Shaping a minibinder against an IPExxxVDY family protein

The target was an IPExxxVDY family protein from Hymenobacter, or possibly one domain of it. Its binding site was a largely helical surface of aromatic and aliphatic side chains, mixed with charged and polar ones.

Target sequence: MLVYHPAFDIYHAVRRFLKLLRLSEGRVFSVEHFKLIDYFVVFPSETFKIRLPMQYADFRKKIKVNKYEAVSNSRIVFQQLQGYQDAALQCLAAYAFIDPLQYVKGEVQLNDTVISAELNALLENTLESTTLLDFMNEVLLRMPYEGPVGLKERSNLF

Starting 63-residue minibinder: PSEEAMEEMKKEAEKATELMENGASEEEYEEFKAEIEEAIEEYPEIKDYLEFLLYLVKYANGL

In silico complex, binder last:
């Protein structure tokens, strides 16, 4: 396990979370839901392991993945990523980039009042695939999270 | 990023954490900024990450 892998760095996660939250336009997430969505952003090939309802299957076909970057043990990798995700969320809450009162309740909500034009410019230099972000917005954020047919159950990561 | 660039990211992240947790004077911030600017010259491939660290230190200290 390499400590310096970009996916396993607190400040890479902080920057990525600000990008994801900005793109979600003030949506409130449970912490668990947000971390799961982020896992698929970090490891796009893992989206092909989700048992998708038929209405969403065509959006996934557009995602390009490098088959040489396959994750061999998804649950272990997700557990490892969550340590960095939790530290990043704590940092965001401590500096009020996310609402700290919502975070105490287990929810994540961007605090738009602290997102300066300078910060927005720093966030625009991401390399995330537009098709992956479309999949996030049109599939992952639109699926119910809880329930026997929800994203949590379909991810097979719990 | 190269192994050397990853070590630079780790080094600067540790300094950023210290400056955010303990607070930084304007002089300490300017010293960090100069270090970051030098690191960007040496490792341009991690420029976005380094600029983000510098922003966080500035923001956390009200500078």
């Amino acid at each position: 396990m390499l400590v310096y892998h970009p996916a396993f760095d607190i400040y890479h996660a902080v920057r990525r979370f600000l990008k994801l939250l900005r793109l979600s336009e003030g949506r409130v997430f449970s912490v668990e839901h947000f971390k799961l969505i982020d896992y698929f952003v970090v490891f796009p090939s893992e989206t092909f392991k989700i048992r998708l309802p038929m209405q969403y299957a065509d959006f996934r076909k557009k995602i390009k993945v490098n088959k040489y970057e396959a994750v061999s043990n998804s649950r272990i990798v997700f557990q490892q990523l969550q340590g960095y995700q939790d530290a990043a969320l704590q940092c965001l809450a401590a500096y009020a980039f996310i609402d700290p009162l919502q975070y105490v309740k287990g929810e994540v909500q961007l605090n738009d009042t602290v997102i300066s034009a300078e910060l927005n410019a720093l966030l625009e230099n991401t390399l995330e695939s537009t098709t992956l972000l479309d999949f996030m917005n049109e599939v992952l954020l639109r699926m119910p999270y809880e329930g026997p047919v929800g994203l949590k159950e379909r991810s097979n990561l719990f | 990023p190269s192994e050397e660039a990853m070590e630079e990211m780790k080094k600067e992240a540790e300094k950023a954490t210290e400056l955010m947790e303990n607070g930084a004077s304007e002089e300490e911030y300017e010293e960090f900024k100069a270090e970051i600017e030098e690191a960007i010259e040496e490792y341009p491939e991690i420029k976005d990450y380094l600029e983000f660290l510098l922003y966080l230190v500035k923001y956390a200290n009200g500078l």

All structures and binding effects described here were computed, and none was measured. The binder's first helix lay against target Y4, Y11 and Y95, while its third ran from target D9 and H12 across V14, L18 and F97 to the stretch from S116 to N125. Each step mutated binder residues in the current lead, initially the starting design, and was judged against it.

The first step combined A13L, D48G, E51L and A60K. A13 had packed against target Y11, D48 against N125 and A60 against Y95, while E51 grazed L122. Predicted affinity was much lower. No reliable complex emerged, possibly because larger side chains did not fit where the alanines had sat.

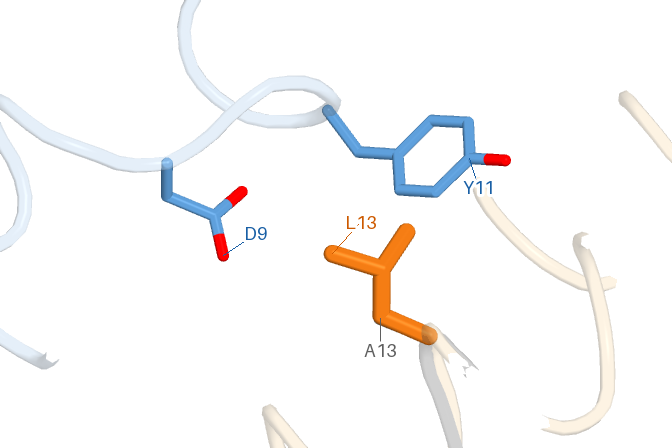
A13L overlaid on the earlier pose near target D9 and Y11, with the old side chain gray, the new one orange and target residues blue. Throughout, dashed lines are the polar contacts of just the one model drawn; only those that persist from model to model count as bonds in the text.

Next came T17S, D48E, K58R and Y59F. T17 had hydrogen-bonded to target Y11, D48 touched N125, K58 paired with E118, and Y59 lay against Y95 and F97 while bonding to the Y95 backbone. The variant ranked about level and was not kept. S17 and R58 preserved their interactions, E48 formed a salt bridge with target R15, and F59 exchanged the backbone bond for contact with V114. Gains and losses may have cancelled.

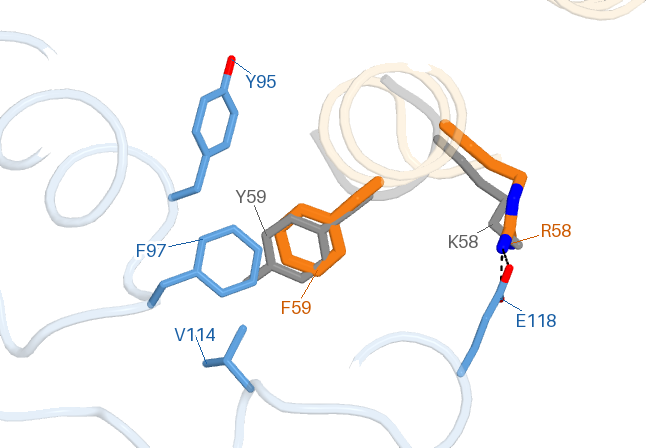
Y59F and K58R with target Y95, F97, V114 and E118.

The third step introduced M9F, A13M, Y55F and Y59E. M9 had brushed target H12, A13 met Y11, Y55 bonded to S116 and covered E118, L119 and L122, and Y59 rested on Y95 and F97. Predicted binding was far weaker, with no dependable pose. Crowding at position 13, the missing hydroxyl at 55 or a charge replacing the ring at 59 could each have contributed.

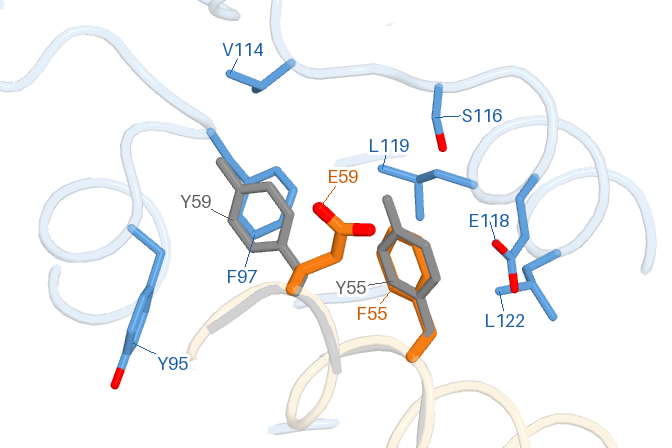
Y55F and Y59E overlaid on the earlier pose, with target Y95, F97, S116 and L119.

A13Q and F52L then altered the alanine beside target Y11 and the ring seated among V14, R15, L18 and L119. This pair was greatly inferior by the score and could not be placed confidently. Leucine may have underfilled the hydrophobic hollow, although position 13 had again been enlarged.

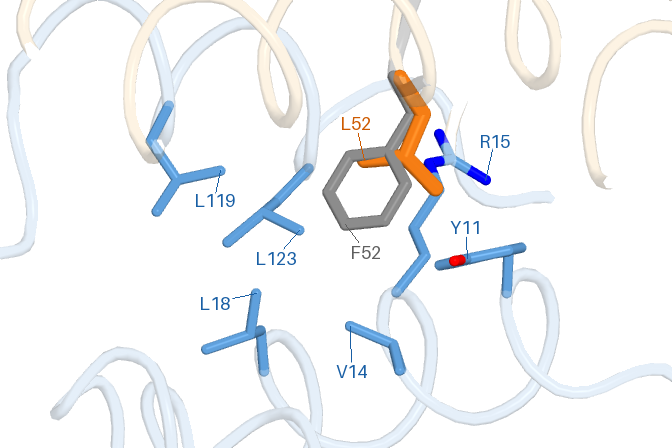
F52L overlaid on the earlier pose, with target V14, R15, L18 and L119.

In the fifth step, K10Y replaced a lysine with no steady contact, and T17L replaced the threonine bonded to target Y11. The design ranked far lower. Y10 reached target H5 and F8, and L17 met A7 and Y11, but the hydrogen bond disappeared, as did the contact of binder M6 with target Y4. The added packing apparently did not repay those losses.

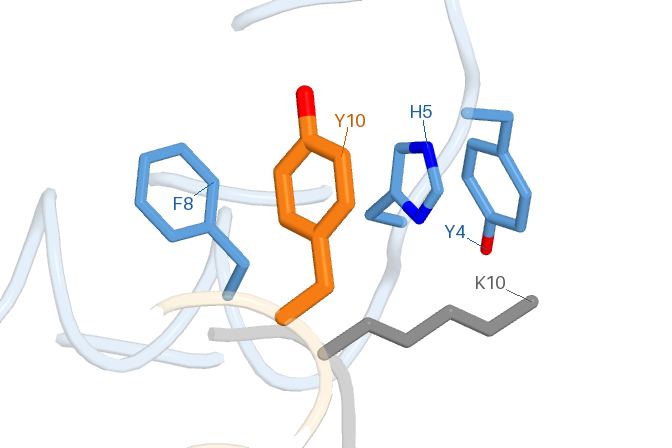
K10Y with target Y4, H5 and F8.

E51D and Y59W followed, changing a glutamate at the edge of target L122 and the tyrosine against Y95 and F97. Predicted affinity was essentially unchanged, and the current lead stayed. D51 remained peripheral, while W59 kept the packing and backbone hydrogen bond and also reached target V114. This surface seemed to accept different aromatic rings.

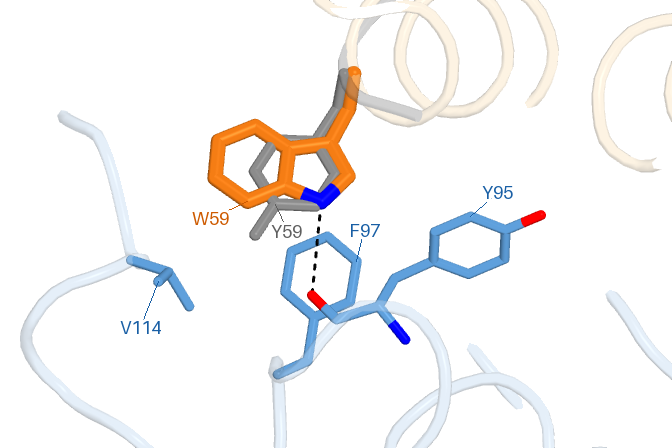
Y59W with target Y95, F97 and V114.

The seventh step paired L53F with K58R, at residues that had packed on target Y11 and formed a salt bridge with E118, respectively. Predicted binding weakened sharply. Both interactions persisted, but binder Y49 no longer packed against target D9. Since K58R had appeared in a neutral variant, the bulkier F53 was the likelier cause, though the contacts explained little.

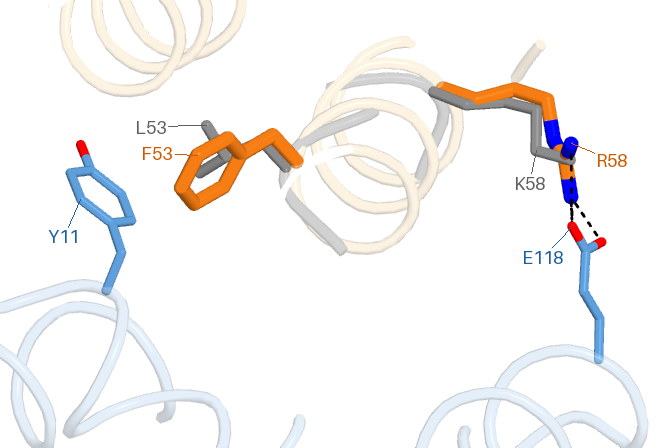
L53F and K58R with target Y11 and E118.

M9L, T17M, E51R and F52Q were then tested together. M9 and E51 had only skimmed target H12 and L122, whereas T17 bonded to Y11 and F52 filled the hollow by V14 and L18. The variant ranked much lower and yielded no trustworthy complex. A polar amide probably suited that hollow poorly, and methionine could not reproduce the threonine's hydroxyl bond.

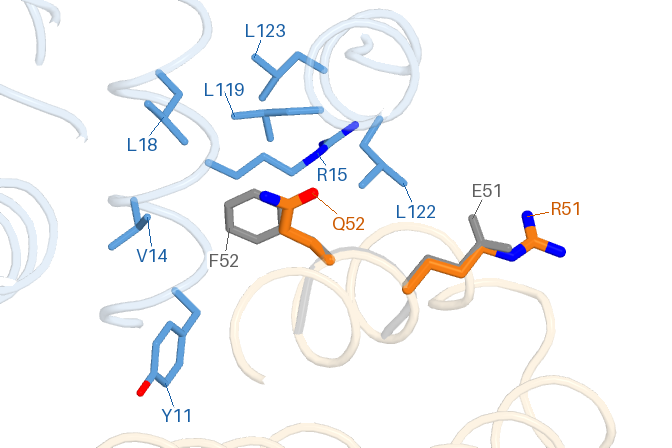
F52Q and E51R overlaid on the earlier pose, with target V14, L18, L119 and L122.

The ninth step made M20K and K58N. M20 had packed against target Y11 and Y95, with a backbone hydrogen bond to the latter, and K58 had paired with E118. Predicted affinity fell steeply, and the binding mode was uncertain. Placing a charge between the tyrosines and removing the charge opposite E118 were both plausible causes.

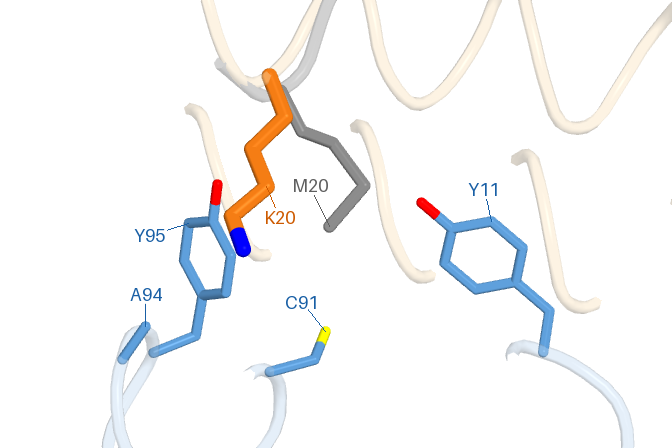
M20K overlaid on the earlier pose, with target Y11, C91, A94 and Y95.

A13S and T17H changed two neighbours of target Y11, the alanine packed against it and the threonine bonded to it. Predicted binding was stronger, and this design became the current lead. H17 both bonded to and packed against Y11, while S13 lightly touched D9 and Y11. Binder M6 gained target P6, and binder Y49 lost its packing on D9. The imidazole's combination of polarity and a flat face may have helped, but neither mutation was tested alone.

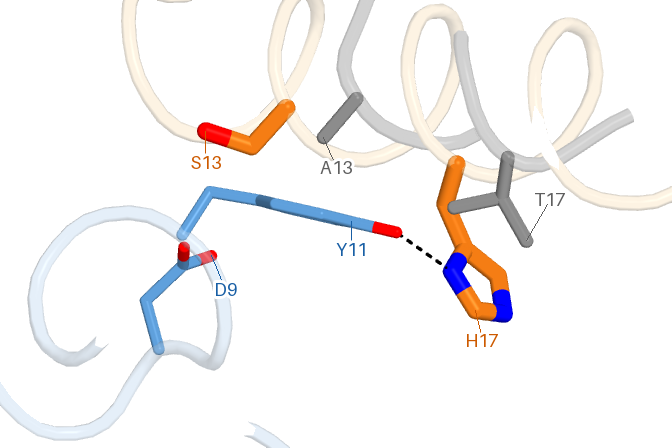
T17H and A13S with target D9 and Y11.

On this background, D48Y and F52M replaced an aspartate now hydrogen-bonded to target N125 and the hollow-filling ring, which also reached L123. The result was far inferior by the score, without a credible pose. Flexible methionine may have been a poor substitute for the ring, or tyrosine too large beside N125.

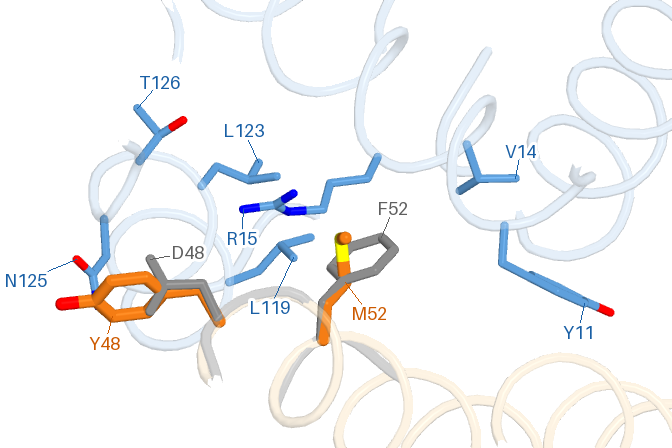
F52M and D48Y overlaid on the earlier pose, with target V14, L119, L123 and N125.

The twelfth step comprised H17S, A39G, E42K and Y59H. H17 had engaged target Y11, and Y59 had engaged Y95 and F97; A39 and E42, in the second helix, had no steady target contact. Predicted affinity was much lower. S17 still bonded to and packed on Y11, but H59 touched only F97. Losing Y95 and the ring at 17 may have mattered, and glycine could have loosened the second helix.

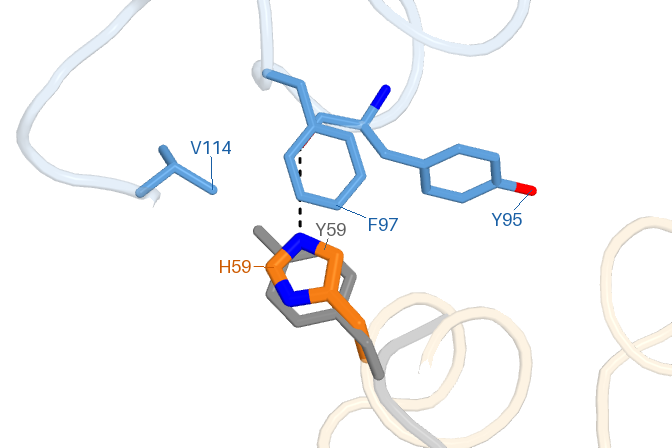
Y59H with target Y95, F97 and V114.

M9E, Y49F, K58R and Y59H came next. M9 had packed on target H12, Y49 bonded to D9 and lay against Y11 and H12, K58 by now scarcely reached E118, and Y59 met Y95 and F97. The variant ranked higher, and all four mutations entered the current lead. E9 hydrogen-bonded to target H12, and R58 restored the salt bridge. F49 kept its packing while binder S13 took over bonding to target D9. H59 lacked the backbone bond but this time packed on both Y95 and F97. The rearranged polar contacts may explain the gain, though no single mutation could be credited.

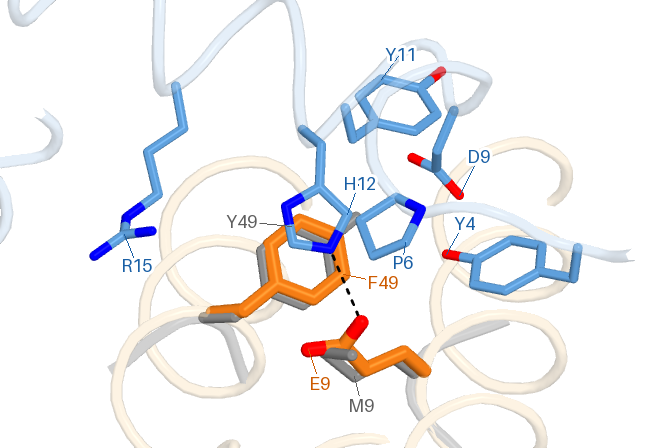
Y49F and M9E with target D9, Y11 and H12.

The fourteenth step applied H17A, S25D, F49Y and H59R. H17 had bonded to target Y11, F49 packed on Y11 and H12, and H59 on Y95 and F97; S25 lay in a loop without steady contact. Predicted binding was far weaker. A17 lost the hydrogen bond, and Y49 bonded to target D9 in place of S13. R59 bonded to the Y95 backbone but packed only on F97. Binder F52 also lost target L119, and Y55 its bond to S116, suggesting a widely loosened interface.

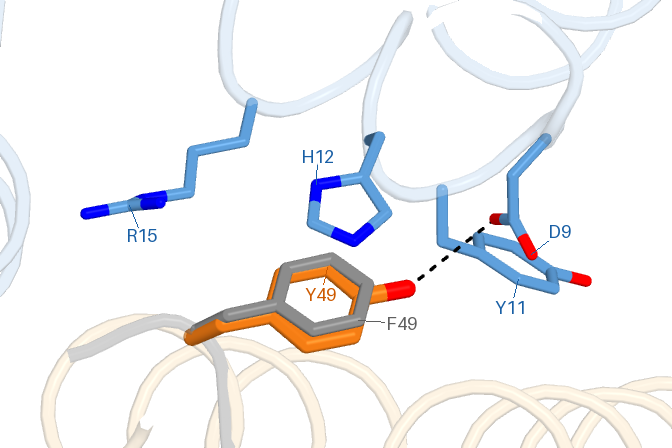
F49Y with target D9, Y11, H12 and R15.

E9K, E51M, F52M and H59A were also combined. E9 had bonded to target H12, E51 grazed L122, F52 occupied the hollow, and H59 covered Y95 and F97. The design ranked far lower, and no reliable placement was found. Removing two packing rings while reversing the charge beside H12 probably left too little support.

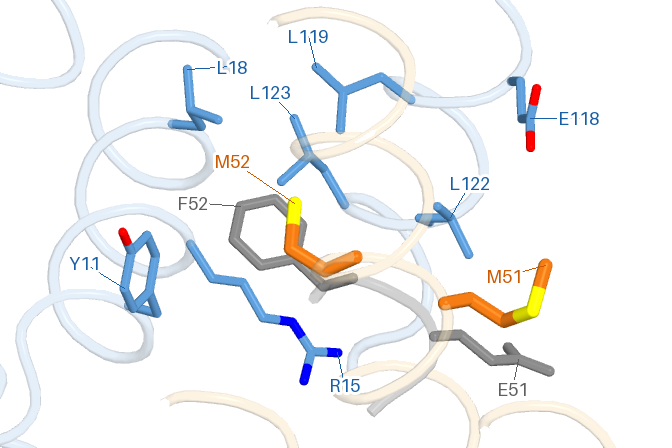
F52M and E51M overlaid on the earlier pose, with target R15, L18, L119 and L122.

The sixteenth step introduced E9S, D48Q, L53M and A60L. E9 and D48 had bonded to target H12 and N125, while L53 and A60 packed on Y11 and Y95. Predicted affinity dropped greatly. The binder adopted a different pose, with Q48 against target F97 and L119 and bonded to V114 and S116, and L60 against I10 and C91. S9 and M53 merely brushed target L122 and Y11. Lost polar anchors or bulk at position 60 may have displaced it.

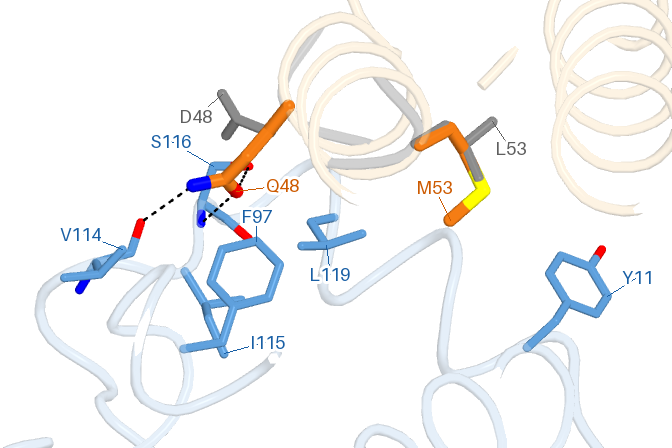
D48Q and L53M with target Y11, F97, V114 and S116, the old binder overlaid on the new pose.

The best design came from the thirteenth step and carried M9E, A13S, T17H, Y49F, K58R and Y59H. It ranked far higher than the start, with a confidently predicted interface.

Final sequence: PSEEAMEEEKKESEKAHELMENGASEEEYEEFKAEIEEAIEEYPEIKDFLEFLLYLVRHANGL

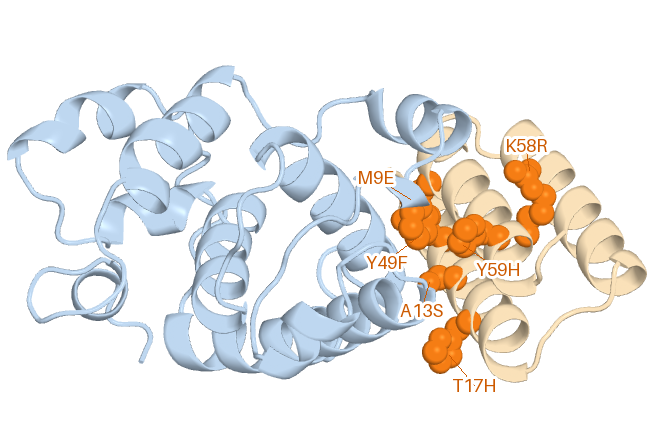
The final complex, with the target pale blue, the binder pale orange and side chains differing from the start as orange spheres.

Overall, the predictions favored a binder that surrounded target Y11 with H17, M20, F49, L53 and L56, and seated F52 among target V14, R15, L18, L119 and L123. They favored an aromatic ring at binder position 59 against target Y95 and F97, with small A60 alongside. Around this packing, the preferred polar pairs, binder first, were E9 with H12, S13 with D9, D48 with N125, Y55 with S116 and R58 with E118. Because mutations always came in groups, individual preferences remained inferences. The changes to avoid, recurring in variants with much weaker predicted binding, were a side chain larger than serine at 13, a nonpolar one at 17, replacement of phenylalanine at 52, loss of the ring at 59 and added bulk at 60.